# Reshaping a nanobody against a tail fiber assembly protein

A tryptophan on a helix, with acidic loops nearby, was the most distinctive residue of this site. The target was a tail fiber assembly protein from an unclassified Caudoviricetes phage, possibly a single domain of it, and the binder was a 113-residue nanobody. All structures and binding outcomes here were predicted, not measured.

Target sequence: MAITCTWSVSDMQHTDATGGVFLVYWSCVAASDGTPSYTATEGGKLRCEPDPSAPGYIAYADLTEADVLGWVYNSLIEGDETAAEAKARVEADRTAKVQGQIDRAATTASGVPWSTDPEIVGPVE

Starting nanobody: QVQLVESGGGLVQPGRSLRLSCAASGYTVSDYNMAWYRQAPGKQRELVASILLYGMILYADSVKGRFTISRDNGKNTVYLQMNSLKPEDTAVYYCNVLNIKYWGQGTQVTVSS

Predicted starting complex, target first:
């Protein structure tokens, strides 16, 4: 099974007068391919402050999801990580969670021995 | 030759304020994502505030509403205004370009009654 992490921004709040974003709702979803698909989600709210005096200030209408995810990665830094390292850490943690679900499904069975039907062995939902 | 020098630390009582300065040479601070970090004894260094290119400022949850990062491009200096200081703010404070793993001496902030 392959596990893929997908980052997204589901919503933002901005000050109408300036277009300045002050709140971002984000998530990172690790998901396995196949059926069933196992998932693990990390998510949160990022509170931030626009700095309109900055050279090259990006207007609200010109923001991309990649720009905003850059802010999210920077907000996740622990210790002296780079933003790329923080991103990778969150992805690794979510991936390990999904892998644990896969491993348990591969080694767990359900049913009762007194049933007239054969006991079913396979992935746990 | 690139150099960042932190200053403005000290011993203060809880509820008081300090302003930290980060004077840069060899950098133009407006060209980089700049940040303040802190490290308390026995703890991992943590990002406190960052001032990103193209107009975004980020704060750690523990300091929001109390700390303000700013830059003065004319003086090539980044500031951290720290208000309503608490004992848990006690740490060595470092200025750096975000994502760079070289560290100066920092400036000690001690909040104690």
């Amino acid at each position: 099974m392959a596990i893929t992490c997908t980052w997204s921004v589901s919503d933002m709040q901005h000050t109408d007068a300036t277009g300045g974003v002050f709140l971002v709702y984000w998530s990172c979803v690790a998901a396995s391919d196949g059926t069933p698909s196992y998932t693990a989600t990390e998510g949160g709210k990022l509170r931030c402050e626009p700095d309109p005096s900055a050279p090259g200030y990006i207007a609200y209408a010109d923001l991309t999801e990649a720009d905003v995810l850059g802010w999210v990665y920077n907000s996740l830094i622990e210790g002296d990580e780079t933003a790329a390292e923080a991103k990778a850490r969150v992805e690794a943690d979510r991936t390990a969670k999904v892998q644990g679900q896969i491993d348990r499904a591969a080694t767990t069975a359900s049913g009762v021995p007194w049933s007239t039907d054969p006991e079913i062995v396979g992935p746990v939902e | 030759q690139v150099q960042l020098v932190e200053s403005g630390g000290g011993l203060v009582q809880p509820g008081r304020s300090l302003r930290l300065s980060c004077a840069a040479s060899g950098y133009t601070v407006s060209d980089y994502n700049m940040a303040w970090y802190r490290q308390a004894p026995g703890k991992q260094r943590e990002l406190v505030a960052s001032i990103l290119l193209y107009g975004m400022i980020l704060y750690a949850d523990s300091v929001k509403g109390r700390f303000t990062i700013s830059r003065d491009n004319g003086k090539n200096t980044v500031y951290l205004q720290m208000n309503s200081l608490k004992p848990e703010d006690t740490a060595v404070y470092y200025c750096n370009v975000l994502n760079i793993k070289y560290w100066g001496q920092g400036t000690q902030v001690t909040v104690s009654s």

Numbering ran sequentially along each chain, not by an antibody scheme. In the starting model, the binder's CDR2 lay along target Cys48 to Asp51 and against Trp71, while CDR3 and the framework reached target Asp80, Glu85 and their neighbours. Each design was made from, and compared with, the best so far, called the template. All mutations were in the binder.

## Ile57Tyr

Ile57Tyr was evaluated for its effect on binding, and the prediction was strongly unfavorable. In CDR2, Ile57 had made a backbone hydrogen bond with target Glu49 and packed against Glu49 and Asp51. The mutant could not be placed confidently, perhaps because an aromatic ring fitted poorly beside the paired backbones.

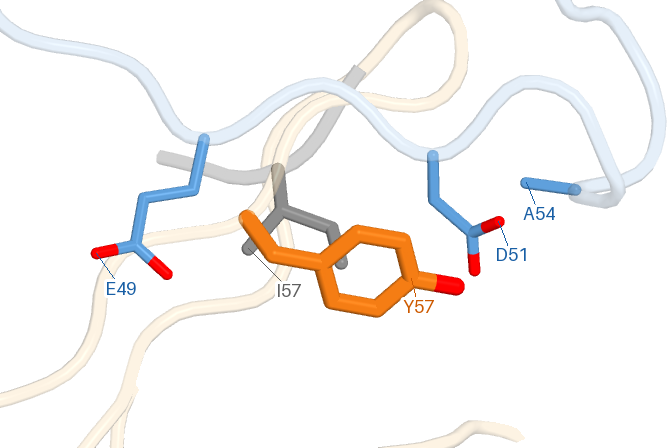
Ile57Tyr near target Glu49, Asp51 and Ala54, with the old side chain gray, the new one orange and target residues blue. The close-ups each come from a single predicted structure, whose polar contacts are dashed; the text goes by what most predictions agree on, which may be fewer bonds.

## Asn99Tyr + Lys101His

Asn99Tyr + Lys101His left the binder's predicted hold much looser. In CDR3, Asn99 had rested on target Thr82 and hydrogen-bonded to the Ala83 backbone, while binder Lys101 formed a salt bridge with target Glu85. No reliable complex emerged. Histidine, shorter and mostly neutral, would replace that bridge poorly, though either mutation could have been responsible.

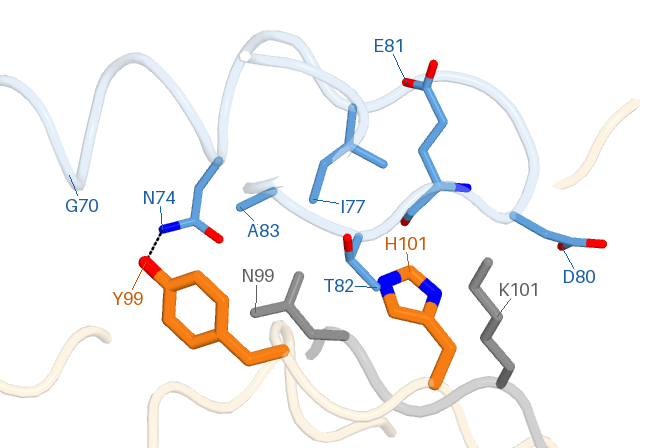
Asn99Tyr + Lys101His near target Asn74, Ile77 and Asp80 to Ala83.

## Leu52Ile + Met56Phe

With Leu52Ile + Met56Phe, predicted affinity fell sharply. Both CDR2 residues had touched target Trp71, and the methionine also covered Cys48, Glu49 and Pro50. The binding mode became uncertain although both replacements were hydrophobic, suggesting that shape mattered here.

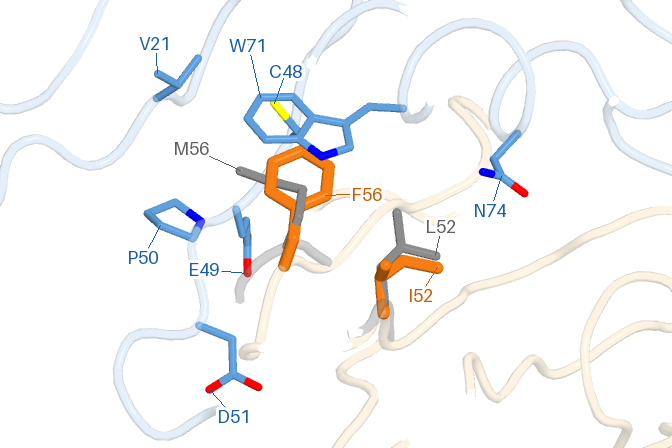
Leu52Ile + Met56Phe, laid onto the template's pose, near target Cys48, Pro50 and Trp71.

## Ile57Gln + Asn99Ser

The computed outcome for Ile57Gln + Asn99Ser was a large loss. Glutamine put a polar amide where isoleucine had packed against target Glu49 and Asp51, and serine may have been too short to reach the target's Ala83 backbone. The model gave no trustworthy arrangement, and the two effects could not be separated.

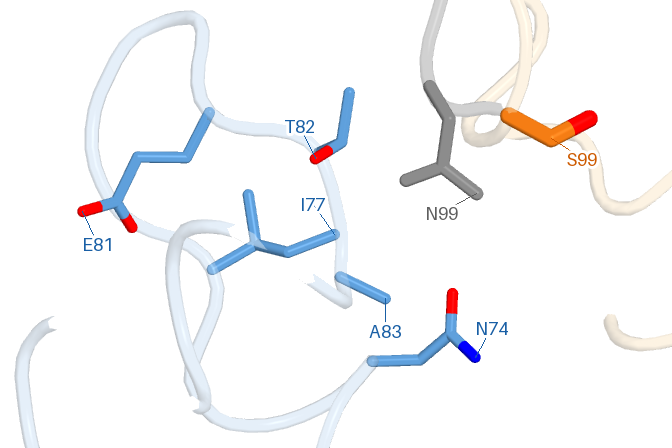
Asn99Ser near target Glu81, Thr82 and Ala83.

## Leu52Asp + Lys101Asn

Next came Leu52Asp + Lys101Asn, and modelled affinity worsened greatly. The pair put a carboxylate where leucine had met target Trp71 and removed the positive partner of target Glu85. Either could explain why the binder found no convincing position.

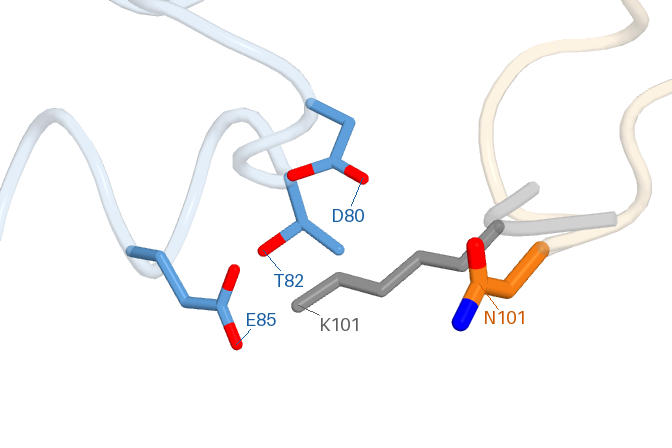
Lys101Asn, laid onto the template's pose, near target Asp80, Thr82 and Glu85.

## Ile57Trp + Leu58Tyr

For Ile57Trp + Leu58Tyr, the binding prediction was highly unfavorable. Binder Leu58 had nestled among target Leu46, Cys48, Asn74 and Ser75, where strand and loop met helix, while its neighbour lay on Glu49. Two larger rings may have crowded this stretch, but no dependable pose was available to show it.

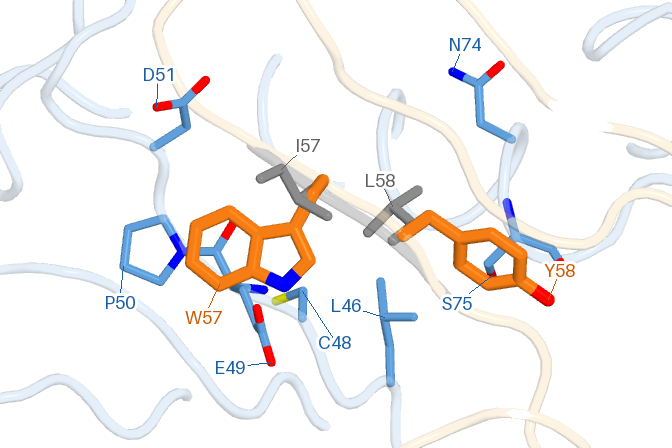
Ile57Trp + Leu58Tyr, laid onto the template's pose, near target Leu46, Glu49 and Asn74.

## Asn99Tyr

Asn99Tyr alone left the expected grip far looser, with the binder's placement unresolved. This mutation was therefore damaging even with binder Lys101 intact. A bulky phenol probably could not reproduce the small amide's fit against target Thr82 and the Ala83 backbone.

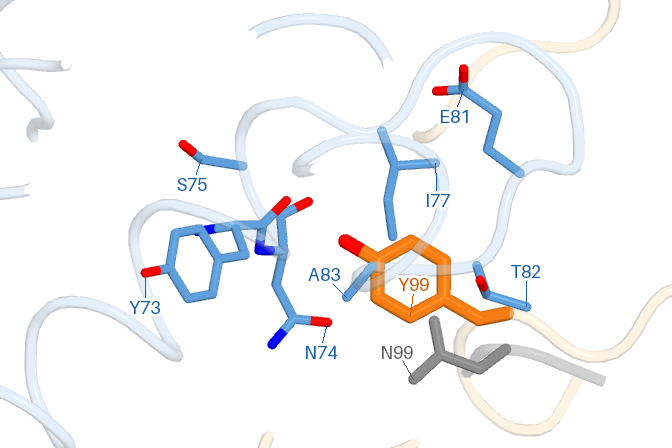
Asn99Tyr, laid onto the template's pose, near target Asn74, Thr82 and Ala83.

## Leu53Ile

When the binder was modified by Leu53Ile, its predicted affinity dropped steeply. This CDR2 leucine had made no steady target contact, and the mutant had no reliable pose, so contacts did not explain the result. Branching closer to the backbone might have altered the loop.

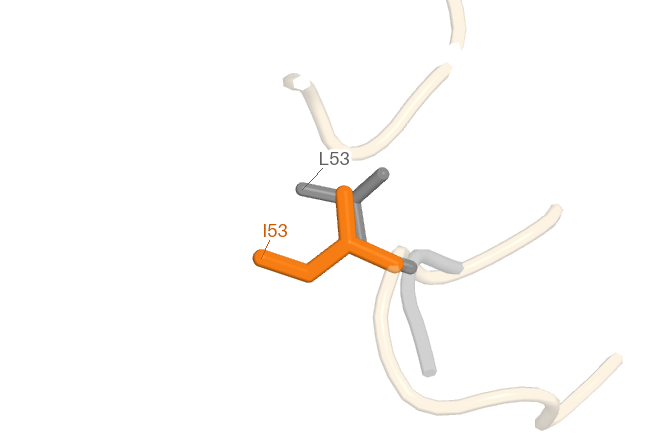
Leu53Ile, with no target residue close enough to be drawn.

## Tyr59Met

Against the template, Tyr59Met was a predicted loss, though a smaller one than the preceding ones. The CDR2 tyrosine had leaned on target Glu49, and the mutant could not be positioned with confidence. Flexible methionine may have been a poor substitute for the flat ring.

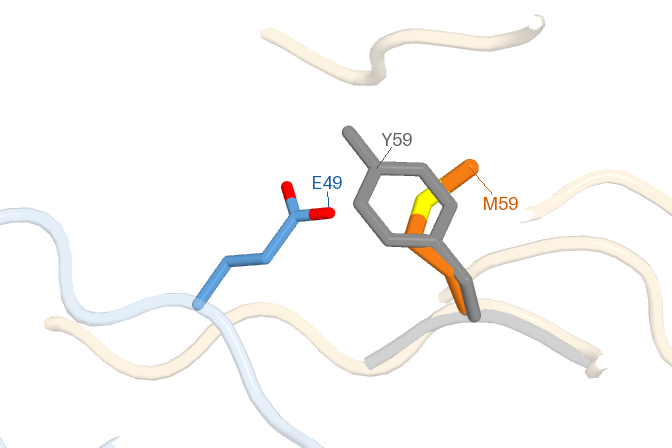
Tyr59Met beside target Glu49.

## Gly55Glu + Tyr59His

Gly55Glu + Tyr59His followed, and computed affinity worsened severely. Binder Gly55 had shared a backbone hydrogen bond with target Asp51, so glutamate may have brought both charge repulsion and loop strain. Histidine also changed the ring that had met target Glu49. With no clear complex, neither mutation could be singled out.

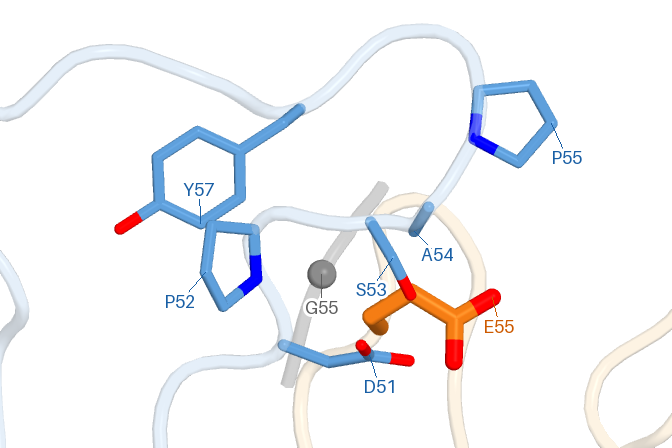
Gly55Glu, laid onto the template's pose, near target Asp51 to Pro55 and Tyr57.

## Leu52Tyr

Leu52Tyr was assessed for binding, and the computed call was very unfavorable. Leucine had sat against target Trp71, whereas tyrosine yielded no settled pose. Aromatic rings often pack well together, but there may have been too little room here.

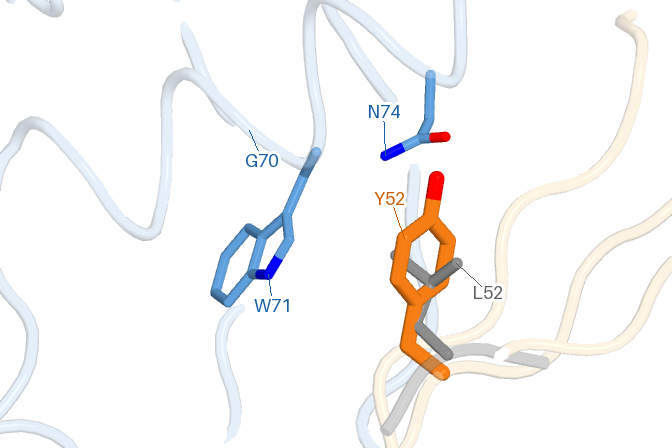
Leu52Tyr, laid onto the template's pose, near target Gly70, Trp71 and Asn74.

## Tyr54Phe

Tyr54Phe left the predicted hold tighter, and this design became the template. The CDR2 ring packed against target Gly56 and Ile58 both before and after, so the contacts alone did not explain the gain. Removing the hydroxyl plausibly suited a nonpolar patch, since burying an unpaired polar group costs energy.

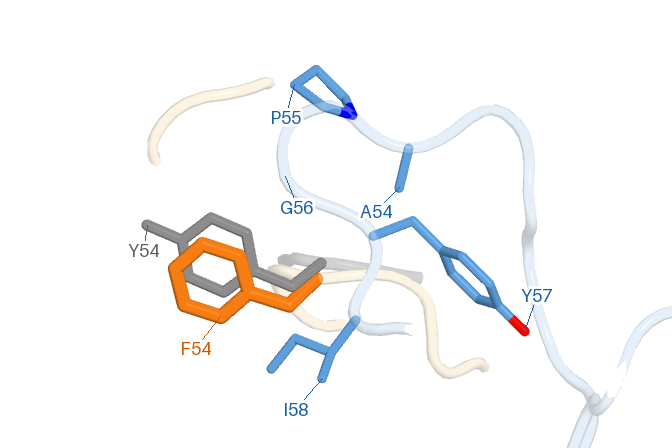
Tyr54Phe beside target Ala54 to Ile58.

## Ile57Trp

With Ile57Trp on the new template, expected affinity fell a long way. The contacts with target Glu49 and Asp51 gave way to an uncertain placement. Tyrosine and tryptophan had now each lost as single mutations, suggesting that this position tolerated large rings poorly.

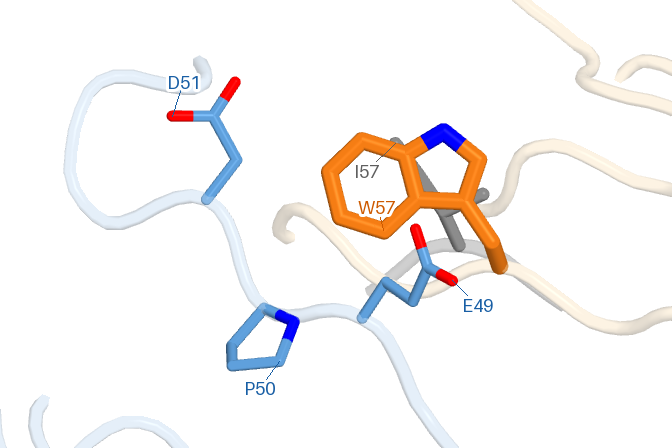
Ile57Trp near target Glu49, Pro50 and Asp51.

## Met56Ile + Ile57Lys

The modelled outcome for Met56Ile + Ile57Lys was a gain, and both joined Phe54 in the template. Binder Ile56 kept the packing against target Cys48, Glu49 and Trp71 but gave up Pro50. Binder Lys57 preserved the backbone bond to target Glu49 and the packing against Glu49 and Asp51, and added a salt bridge to Glu49.

Elsewhere, binder Phe54 gained a backbone hydrogen bond with target Ile58, binder Tyr59 a hydrogen bond to target Glu49, and binder Lys64 packing against target Arg47. Lysine's slender stem and positive tip seemed well matched to this acidic loop, but neither mutation was tested alone, so the credit belonged to the pair.

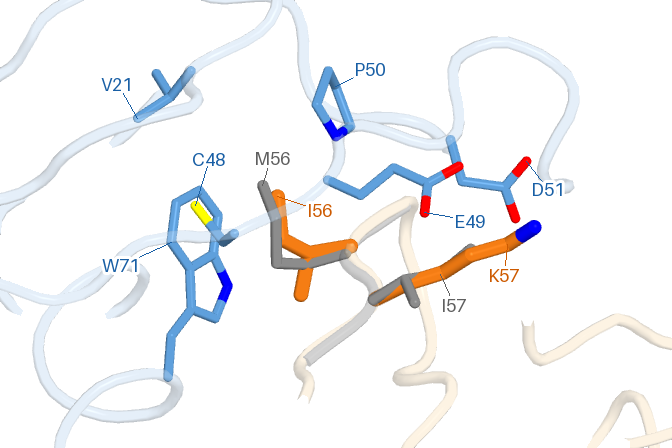
Met56Ile + Ile57Lys near target Val21, Cys48 to Asp51 and Trp71.

## Asn33Asp + Phe54Met

Asn33Asp + Phe54Met came next, and predicted affinity improved, so both were carried forward. Binder Met54 retained the backbone bond and packing with target Ile58, and exchanged contact with Gly56 for Asp67 and Trp71. Its flexible chain may have reached the helix more easily than a ring could. Binder Leu53 gained a backbone hydrogen bond with target Gly56, while binder Lys64 and Leu98 lost their packing against target Arg47 and Ile77, respectively.

Position 33, in CDR1, made no steady target contact before or after. The visible changes centred on CDR2, but an indirect contribution from the aspartate remained possible.

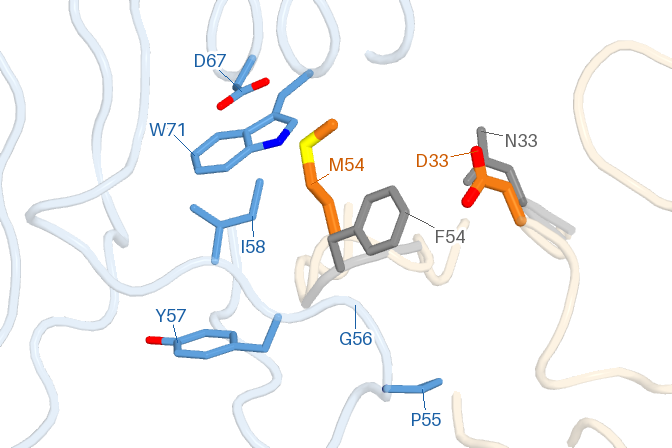
Asn33Asp + Phe54Met, with target Gly56, Ile58, Asp67 and Trp71.

## Leu52Ile + Gly55Arg

Leu52Ile + Gly55Arg drew a strongly unfavorable binding prediction. In this template, binder Leu52 only grazed target Ala54, Trp71 and Asn74, while binder Gly55 still bonded to the backbone of target Asp51. No credible pose remained, despite arginine's complementary charge. The loop may have needed glycine's flexibility, although Leu52Ile had also appeared in an earlier losing pair.

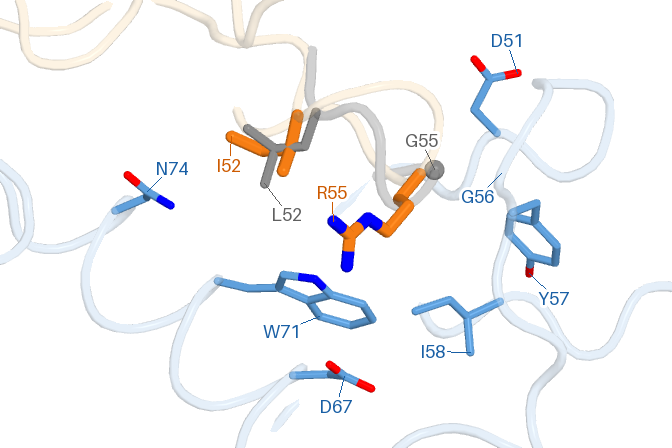
Leu52Ile + Gly55Arg near target Asp51, Asp67, Trp71 and Asn74.

## Ile56Glu

Ile56Glu left the modelled hold far looser and the binding mode undefined. Methionine and isoleucine had both packed against target Cys48, Glu49 and Trp71. Glutamate would probably have buried a charge on that partly nonpolar surface, next to another acid.

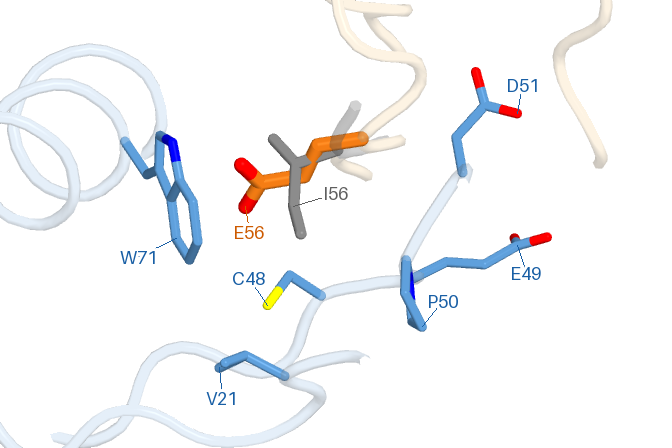
Ile56Glu, laid onto the template's pose, near target Cys48, Glu49 and Trp71.

## Asn33Asp + Tyr54Met + Met56Ile + Ile57Lys

The best design carried these four mutations. It was predicted to bind far better than the starting nanobody, and its interface was modelled with confidence.

Final nanobody: QVQLVESGGGLVQPGRSLRLSCAASGYTVSDYDMAWYRQAPGKQRELVASILLMGIKLYADSVKGRFTISRDNGKNTVYLQMNSLKPEDTAVYYCNVLNIKYWGQGTQVTVSS

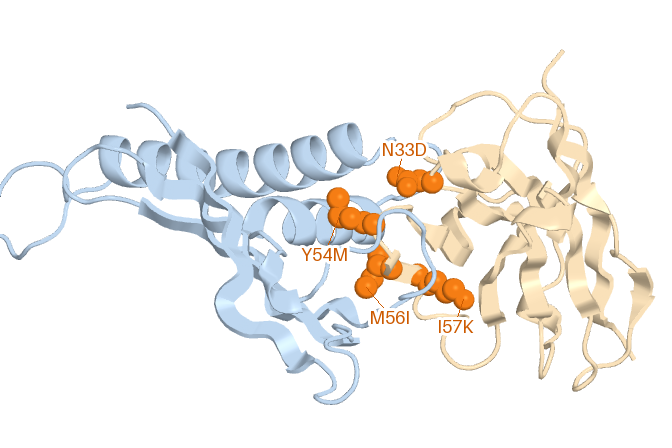
The final complex, with the target pale blue, the binder pale orange and side chains that differ from the start as orange spheres.

## What the target wanted from a binder

The predictions favored a CDR2 whose backbone paired with target Glu49, Asp51, Gly56 and Ile58, and whose nonaromatic hydrophobic side chains, Met54, Ile56 and Leu58, gathered around target Trp71. Target Glu49 was best served by lysine at binder position 57 and tyrosine at 59. In CDR3, the models favored keeping the small amide of Asn99. Binder Lys101 and framework Arg45 supplied positive partners for target Glu85 and Asp80, though neither was tested alone.

On the binder, the predictions disfavored large rings at 52, 57 and 99, an acid at 56, methionine at 59 and even isoleucine at 53. Keeping Gly55 also looked prudent, although it was replaced only in paired mutations.